# A nanobody against a Lachnospiraceae phage head-tail adapter protein

Target, the adapter protein or possibly one domain of it: MARKKQKSYSDGIAELYRKKDPESNVKSLDDLEYLGFLYYTEKSNRQQDVEFAQQLGTTLSLKIATPDDGNMDSSRNVVIGDTIYAIIYIDRSRAEQELYFYLEEVRKIE

Starting nanobody: EVQLVESGGGLVQAGGSLRLSCVASGISSSLDAAAWYRQPPGNERDWVATIRGKYLFYADSVKGRFTVSRDNAKNTLYLQMNSLEPEDTATYYCWDLRRPIWGQGTLVTVSS

Co-folded model of the target and the binder:
């Protein structure tokens, strides 16, 4: 029997939020509605990831992997620690059963 | 090294109340961004409540019955659980949202 390869999402919890008003800028958690969370692990940014974000007119601040929960709604915000992120892109790896979130920092929670 | 220690669990009859505590120890430890989770016997860990400063979030299953709060002077996170039901039976864990640290958990058993 081949040795089982285990996924680990031990870097913390990524909280998911949606905007209360889709047309407004996110200034604080007051602008957001809590949806839930995912366990995550941070991934290294590859050069092609950085170039992809630049092509979209954004800056890649953080890349994370989570278990694939089927939700690919990039209009949400992600909060990790004290930082609110916008989602640049969500990439699905069906082979690894993971989602990769490409995140741009919006602001710190005060 | 930061450690989280939950306490206040026990056996309680349905309809009763318990207050759980989570104390963070260690250098630079703070629970101003923290959450409660629970793991029912034989089941996966479920989210219960989150506190981030003035912001409070609750799972639908506990809204109106559970209240999360924090005592800044004591660096202690609380979960007040009222109107307990047998379905609330679980080991309760606190979680520091800024660091990947689980506590050891405290068992709550709600008898019918």
């Amino acid at each position: 029997m081949a040795r089982k390869k285990q996924k680990s999402y031990s870097d913390g919890i990524a909280e998911l939020y949606r905007k209360k008003d889709p047309e407004s800028n996110v200034k604080s958690l007051d602008d957001l509605e809590y949806l839930g969370f995912l366990y995550y692990t941070e991934k290294s940014n590859r050069q092609q990831d950085v170039e992809f974000a630049q092509q979209l007119g954004t800056t890649l601040s953080l890349k994370i992997a989570t278990p694939d929960d089927g939700n690919m709604d990039s209009s949400r915000n992600v909060v990790i620690g004290d930082t609110i992120y916008a989602i640049i892109y969500i990439d699905r790896s069906r082979a690894e059963q993971e989602l990769y979130f490409y995140l741009e920092e919006v602001r710190k929670i005060e | 090294e930061v450690q989280l220690v939950e306490s206040g669990g026990g056996l309680v009859q349905a309809g009763g109340s318990l207050r759980l505590s989570c104390v963070a120890s260690g250098i630079s430890s703070s629970l101003d961004a923290a959450a409660w989770y629970r793991q029912p016997p034989g089941n996966e860990r479920d989210w219960v409540a989150t506190i981030r400063g003035k912001y409070l979030f609750y799972a639908d299953s506990v809204k109106g019955r559970f209240t999360v709060s924090r005592d800044n002077a004591k660096n202690t996170l609380y979960l007040q659980m009222n109107s307990l039901e047998p379905e609330d039976t679980a080991t309760y864990y606190c979680w520091d949202l800024r660091r990947p640290i689980w506590g050891q958990g405290t068992l709550v058993t709600v008898s019918s």

The site examined here spanned target strands bearing Ile13, Glu15, Tyr34 and Phe37, a helix at Leu29 and Asp30, and loops holding Asp82, Ile109 and Glu110. Numbering runs sequentially along each chain, without an antibody scheme. All structures and binding changes below were predicted by computation, and none was measured. Each variant was compared with its parent, the best design up to that point.

## CDR2 and the Leu29 helix

Introducing R52F into CDR2 was predicted to lower binding. Neither this variant nor the starting nanobody could be placed reliably on the target, so no contacts explained the cost of trading a positive charge for an aromatic ring. The starting design remained the parent.

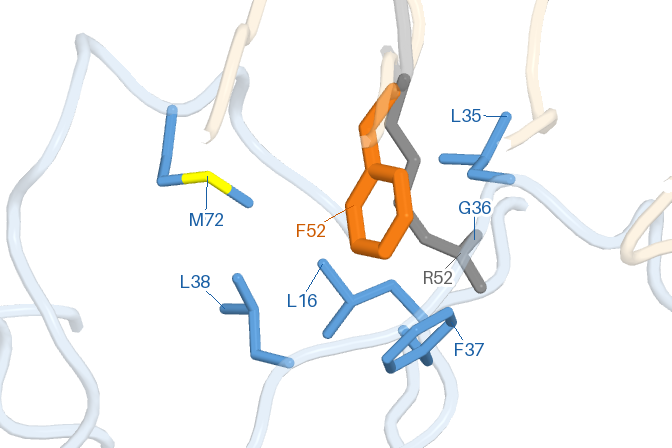
R52F near target Leu35, Phe37 and Leu38, with the old binder laid onto the new pose, the old side chain gray, the new one orange and target residues blue. Each close-up shows one of several predicted models, with close polar atoms joined by dashes; the text follows the consensus of the predictions, so the two can differ.

Applied to the same parent, Y55F was predicted to be highly beneficial. A well-defined complex emerged, with the binder's Phe55 resting against target Leu29 and Asp30. A ring plausibly suited the leucine's nonpolar surface, but without a reliable earlier pose it was unclear why removing the hydroxyl helped. Y55F was carried forward.

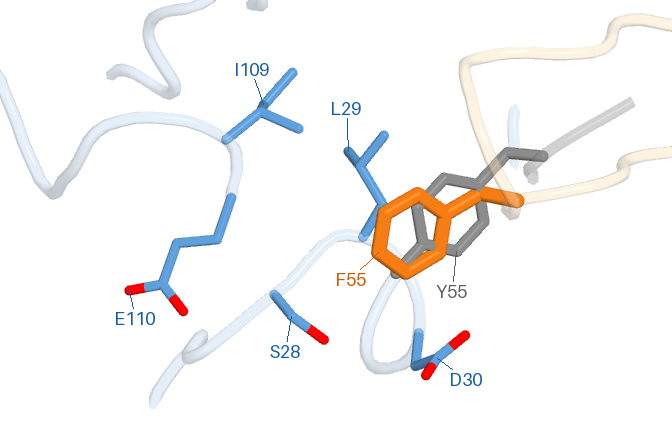
Y55F beside target Ser28, Leu29 and Asp30.

## CDR3 and the Ile13 strand

Predicted affinity for the L97G and P100L variant fell steeply. In the parent, binder Leu97 had lain against target Ile13 and Glu15, and Pro100 against Ile13, whereas the variant had no dependable placement. Glycine may have stripped away hydrophobic cover and loosened the loop, but the two replacements could not be separated. Both were dropped.

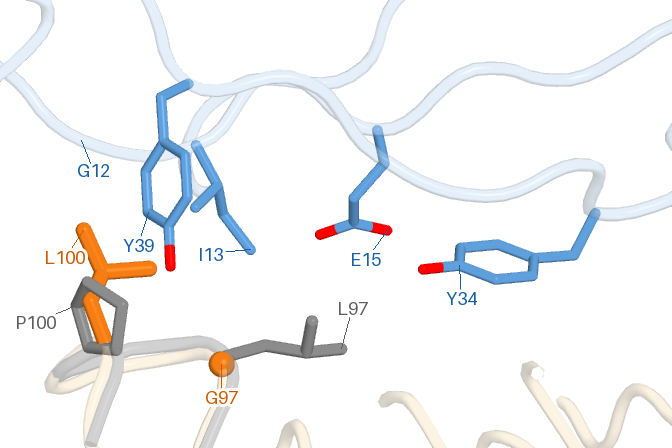
L97G and P100L laid onto the parent's pose, near target Ile13, Glu15 and Tyr39.

Of the parent and its L97F variant, the parent was by far the better predicted binder. Leucine's fit against target Ile13 and Glu15 gave way to an uncertain pose. Since phenylalanine is also hydrophobic, this position probably depended on size and shape as well.

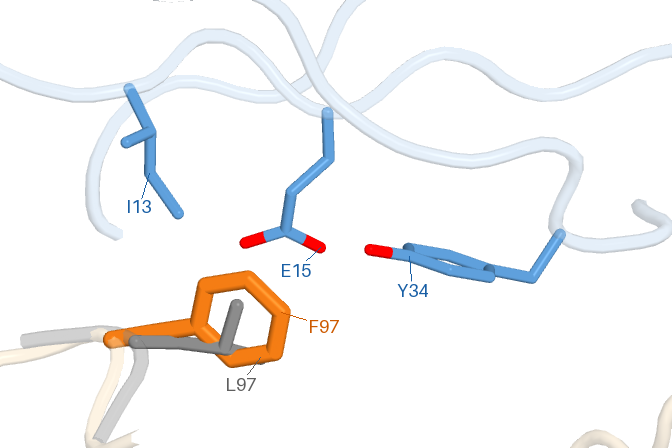
L97F laid onto the parent's pose, near target Ile13, Glu15 and Tyr34.

## The acidic patch around Asp82

With R52V and F55Y together, the predicted binding outlook was negative. The parent's Arg52 had formed salt bridges with target Glu15 and Asp82, hydrogen-bonded to the Gly81 backbone, and leaned on Glu15, Leu29 and Ile109, while Phe55 covered the helix. The rejected variant had no settled pose. Valine lacks arginine's reach and charge, although the restored tyrosine may also have contributed.

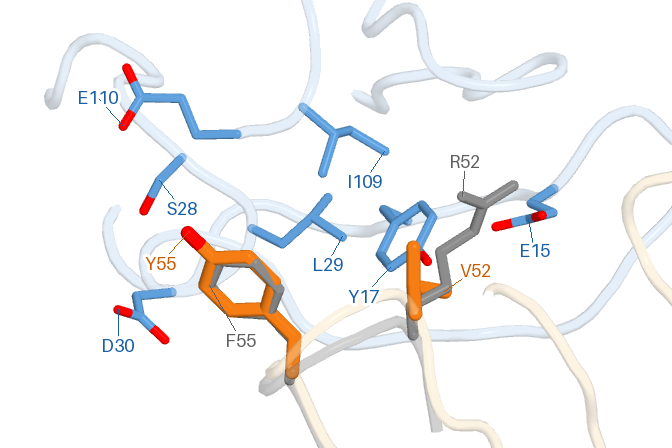
R52V and F55Y near target Glu15, Leu29, Asp30 and Ile109.

Introducing G53R and P100I was predicted to raise binding. Binder Gly53 had made no lasting contact, but Arg53 paired with target Asp82 and lay along Ile109 and Glu110, hydrogen-bonding to their backbone. Ile100 kept proline's contact with target Ile13 and added Gly12 and Tyr39. Binder Arg52 lost its close packing with Glu15 but retained the salt bridge. Either added charge or broader nonpolar contact could have explained the gain, and both replacements entered the parent.

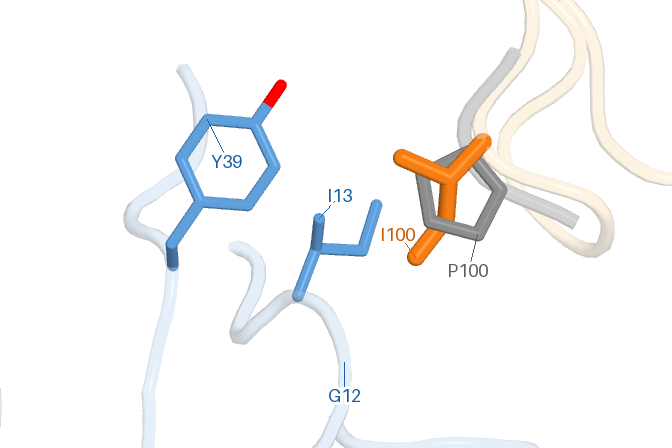
P100I beside target Gly12, Ile13 and Tyr39.

Applied together, R52I and R98S were predicted to be severely detrimental. The nanobody adopted a different pose, with Ile52 against target Glu15, Tyr34 and Phe37, and Ser98 only grazing Asp11, Gly12 and Ile13. Both original arginines had formed salt bridges with target Asp82, so their charges may have helped orient the binder. The parent was retained.

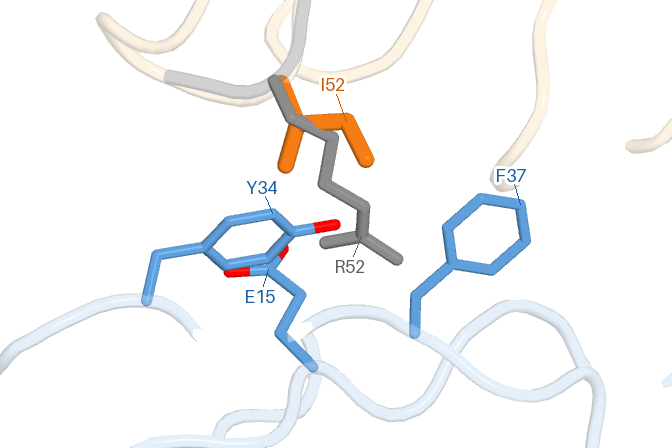
R52I near target Glu15, Tyr34 and Phe37, with the old binder laid onto the new pose.

Predicted affinity for the R53P and W95E variant dropped sharply, and its placement became unreliable. Proline could not reproduce binder Arg53's bonds to target Asp82, Ile109 and Glu110. Glutamate put a charge where binder Trp95 had covered target Ile13 and Phe37. A constrained backbone, an acid on a hydrophobic surface, or both could have been responsible.

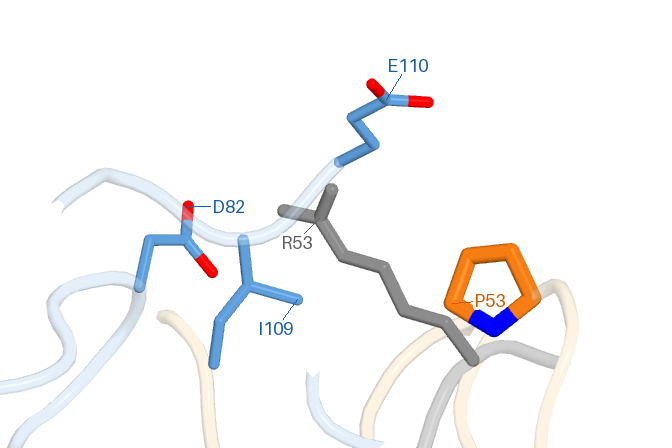
R53P near target Asp82, Ile109 and Glu110.

## The Tyr34 face and its borders

Between the parent and the F57N variant, the prediction strongly favored the parent. The binder's Phe57 had nestled among target Tyr17, Leu29, Glu33 and Tyr34, and with asparagine no convincing complex formed. This single replacement suggested that a small polar amide could not stand in for a broad ring in that largely nonpolar setting.

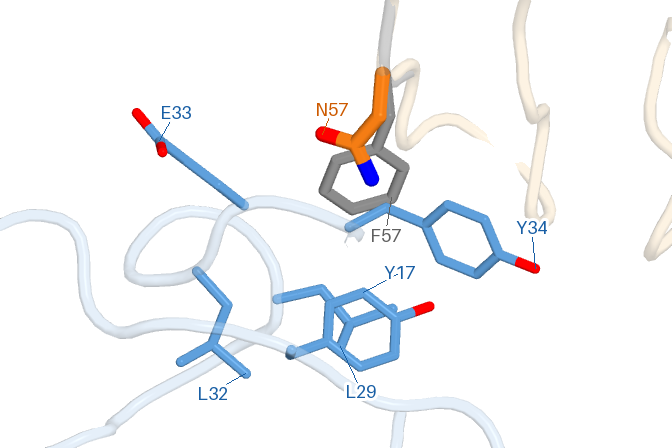
F57N laid onto the parent's pose, among target Tyr17, Leu29, Glu33 and Tyr34.

For R53Y with W95L, the predicted outlook was roughly neutral. Binder Tyr53 exchanged the salt bridge to target Asp82 for a hydrogen bond and touched Asp82 and Ile109, without arginine's backbone bonds. Leu95 kept target Phe37 but gave up Ile13. Close contact with target Glu15 was gained by binder Arg52 and lost by Leu97. Both positions appeared to allow some latitude, though opposing effects could have cancelled. The parent stayed unchanged.

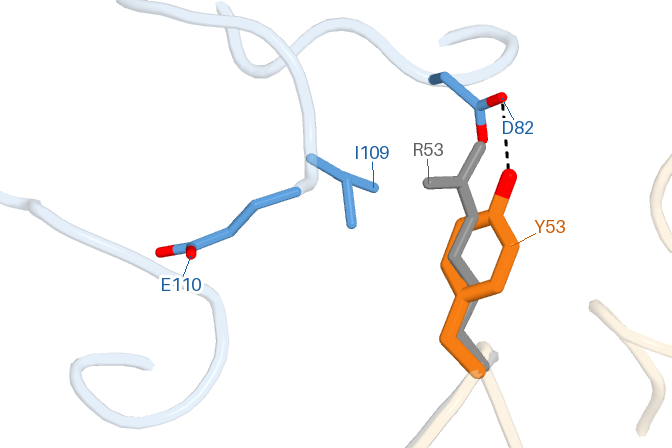
R53Y beside target Asp82, Ile109 and Glu110.

Introducing R53W and F55G was predicted to weaken binding greatly, and left the pose unresolved. Binder Arg53 had engaged target Asp82, Ile109 and Glu110, while Phe55 had covered Ser28, Leu29 and Asp30. Because tyrosine had seemed acceptable at 53, losing the ring at 55 was a plausible cause, but tryptophan's extra bulk could not be excluded.

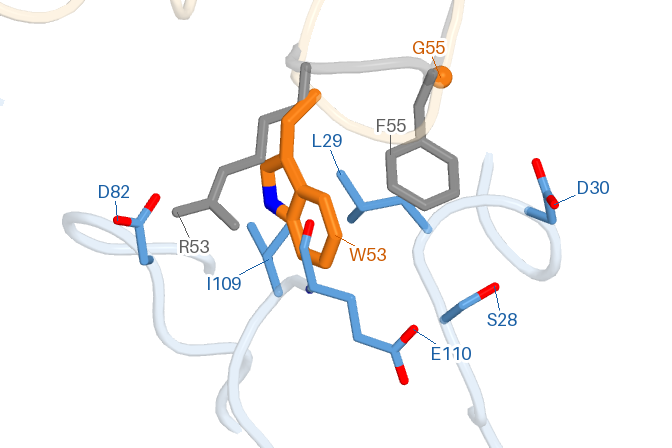
R53W and F55G laid onto the parent's pose, near target Leu29, Asp30, Asp82 and Ile109.

The combination of R52F and F55R was predicted to be very harmful, again with no trustworthy placement. It removed binder Arg52's links to target Glu15, Gly81 and Asp82, along with the ring over Leu29. CDR2 kept its overall charge, suggesting that the locations of the arginine and the ring mattered.

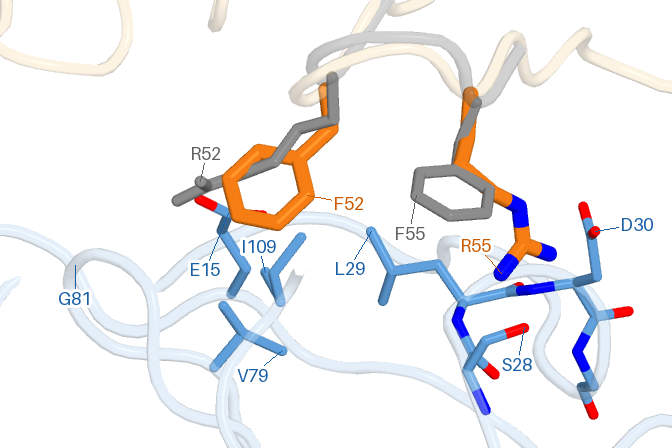
R52F and F55R laid onto the parent's pose, near target Glu15, Leu29, Asp30 and Gly81.

Predicted affinity for the R52F and W95M variant went far down. Binder Phe52 lay against target Ile13, Glu15 and Tyr34, without arginine's salt bridges. Met95 merely brushed Tyr39, where tryptophan had covered Ile13 and Phe37. Binder Phe57 also lost target Glu33, and Leu97 lost Glu15. This rejected pair fitted the poor showing of every variant lacking Arg52, although methionine's share was unknown.

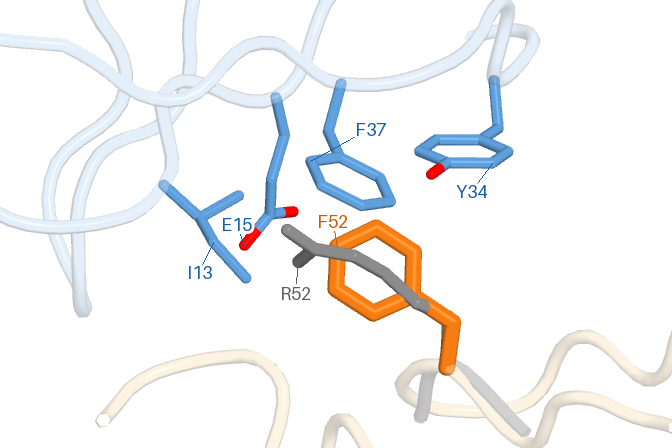
R52F near target Ile13, Glu15 and Tyr34, with the old binder laid onto the new pose.

## Where CDR2 and CDR3 meet the target's rim

Of the parent and the variant with R98S and I100T, the parent was expected to bind better. Binder Ser98 made no persistent contact in place of the salt bridge to target Asp82. The smaller, more polar Thr100 kept Tyr39 but lost Gly12 and Ile13. Either loss could have mattered, and renewed contact between binder Arg52 and target Glu15 evidently did not compensate.

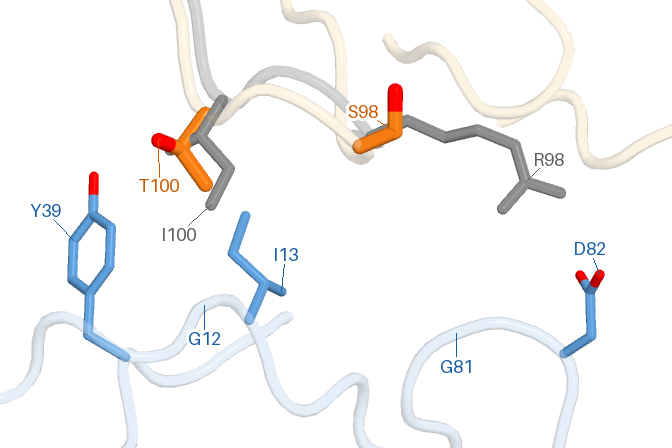
R98S and I100T near target Gly12, Ile13, Tyr39 and Asp82.

For F55L with L97I, the predicted outlook was strongly negative. Binder Leu55 still met target Leu29 and Asp30 but no longer Ser28, while Ile97 preserved leucine's contacts with Ile13 and Glu15. Binder Arg53 lost its hydrogen bond to the Ile109 backbone. These small differences did not readily explain so large a decline, though a flat ring at 55 or leucine's branching at 97 may have fitted better. Neither replacement was kept.

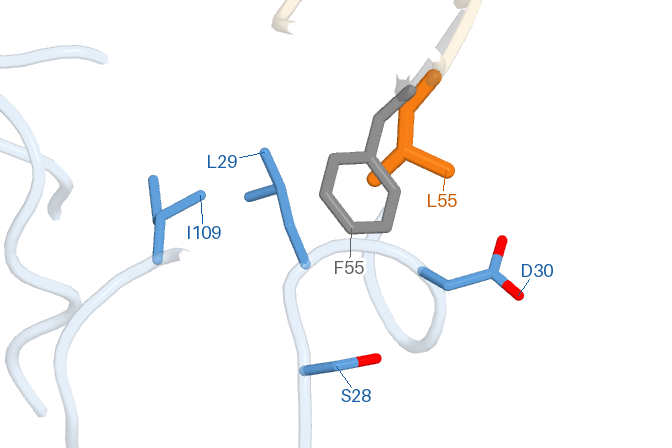
F55L beside target Ser28, Leu29 and Asp30.

Introducing T50L and F55Y was predicted to improve binding. Binder Leu50, like threonine, touched target Tyr34, perhaps offering its ring more nonpolar surface. Tyr55 retained phenylalanine's contacts with target Ser28, Leu29 and Asp30, and binder Arg52 regained close packing with Glu15. Neither replacement was isolated, but tyrosine, earlier disfavored at 55, was compatible with this background. The variant became the parent.

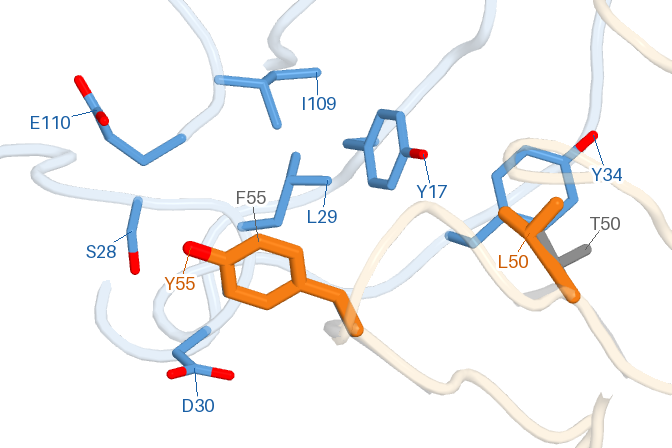
T50L and F55Y near target Ser28, Leu29, Asp30 and Tyr34.

Applied to this parent, F57G and R98N were predicted to be deeply damaging. Neither new residue held a stable contact, which cost the binder its ring among target Tyr17, Leu29, Glu33 and Tyr34 and a salt bridge to Asp82. Binder Lys63 gained a salt bridge with target Glu33, but binder Asp60 also approached that like charge. The result agreed with the earlier losses in variants altered at 57 or 98.

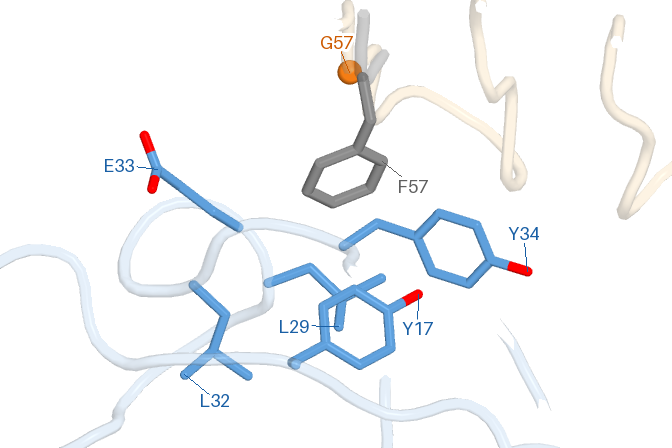
F57G near target Tyr17, Leu29, Glu33 and Tyr34.

Predicted affinity for the R53G variant stayed about the same, and the parent was kept. Glycine surrendered binder Arg53's salt bridge with target Asp82, its hydrogen bond to the Ile109 backbone and its contact with Glu110. Those interactions apparently added little, perhaps because Arg52 and Arg98 already engaged Asp82. This pointed to P100I as the likelier source of the earlier joint gain, although the background had since changed.

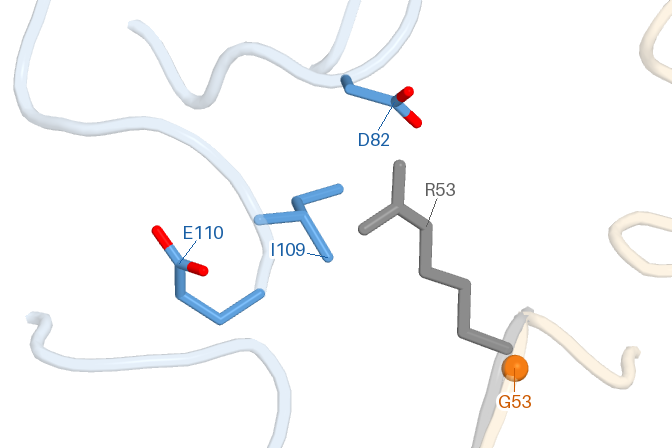
R53G near target Asp82, Ile109 and Glu110.

## What the target wants from a binder

The best design carried T50L, G53R and P100I, with position 55 back at its original tyrosine. It had a confidently modelled interface and was predicted to bind far better than the start.

Final nanobody: EVQLVESGGGLVQAGGSLRLSCVASGISSSLDAAAWYRQPPGNERDWVALIRRKYLFYADSVKGRFTVSRDNAKNTLYLQMNSLEPEDTATYYCWDLRRIIWGQGTLVTVSS

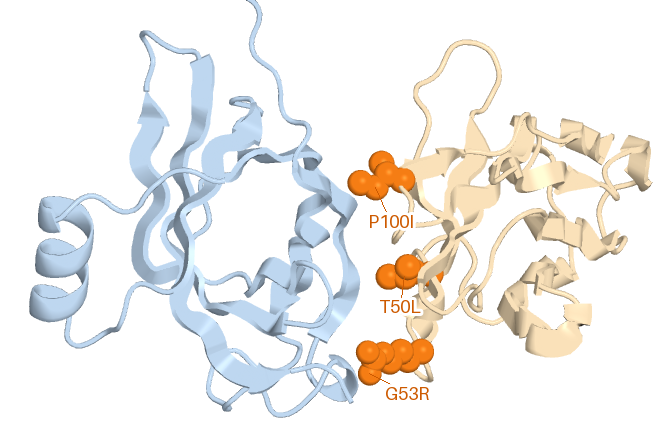
The whole final complex, with the target pale blue, the binder pale orange and side chains that differ from the start shown as orange spheres.

The predictions favored positive charge placed precisely at the target's acidic patch, with binder Arg52 reaching Glu15, Gly81 and Asp82. They also supported Arg98 beside Asp82, though it was only replaced in combinations. Binder position 53 accepted arginine, glycine and apparently tyrosine, despite arginine's attractive contacts.

Elsewhere, they favored well-fitted nonpolar and aromatic side chains: Phe57 among target Tyr17, Leu29 and Tyr34, phenylalanine or tyrosine at 55 over the helix depending on background, and Leu97 against Ile13. Leu50 on target Tyr34, Ile100 by Ile13 and tryptophan or possibly leucine at 95 on Phe37 rested on paired replacements. The binder's framework residues Tyr37, Trp47 and Trp102 also met target Tyr34 or Phe37, but were never varied.

The predictions argued against uncharged residues at binder position 52, small or polar ones at 57 and phenylalanine at 97. Less directly, they discouraged losing the ring at 55, removing the charge at 98, or placing an acid at 95.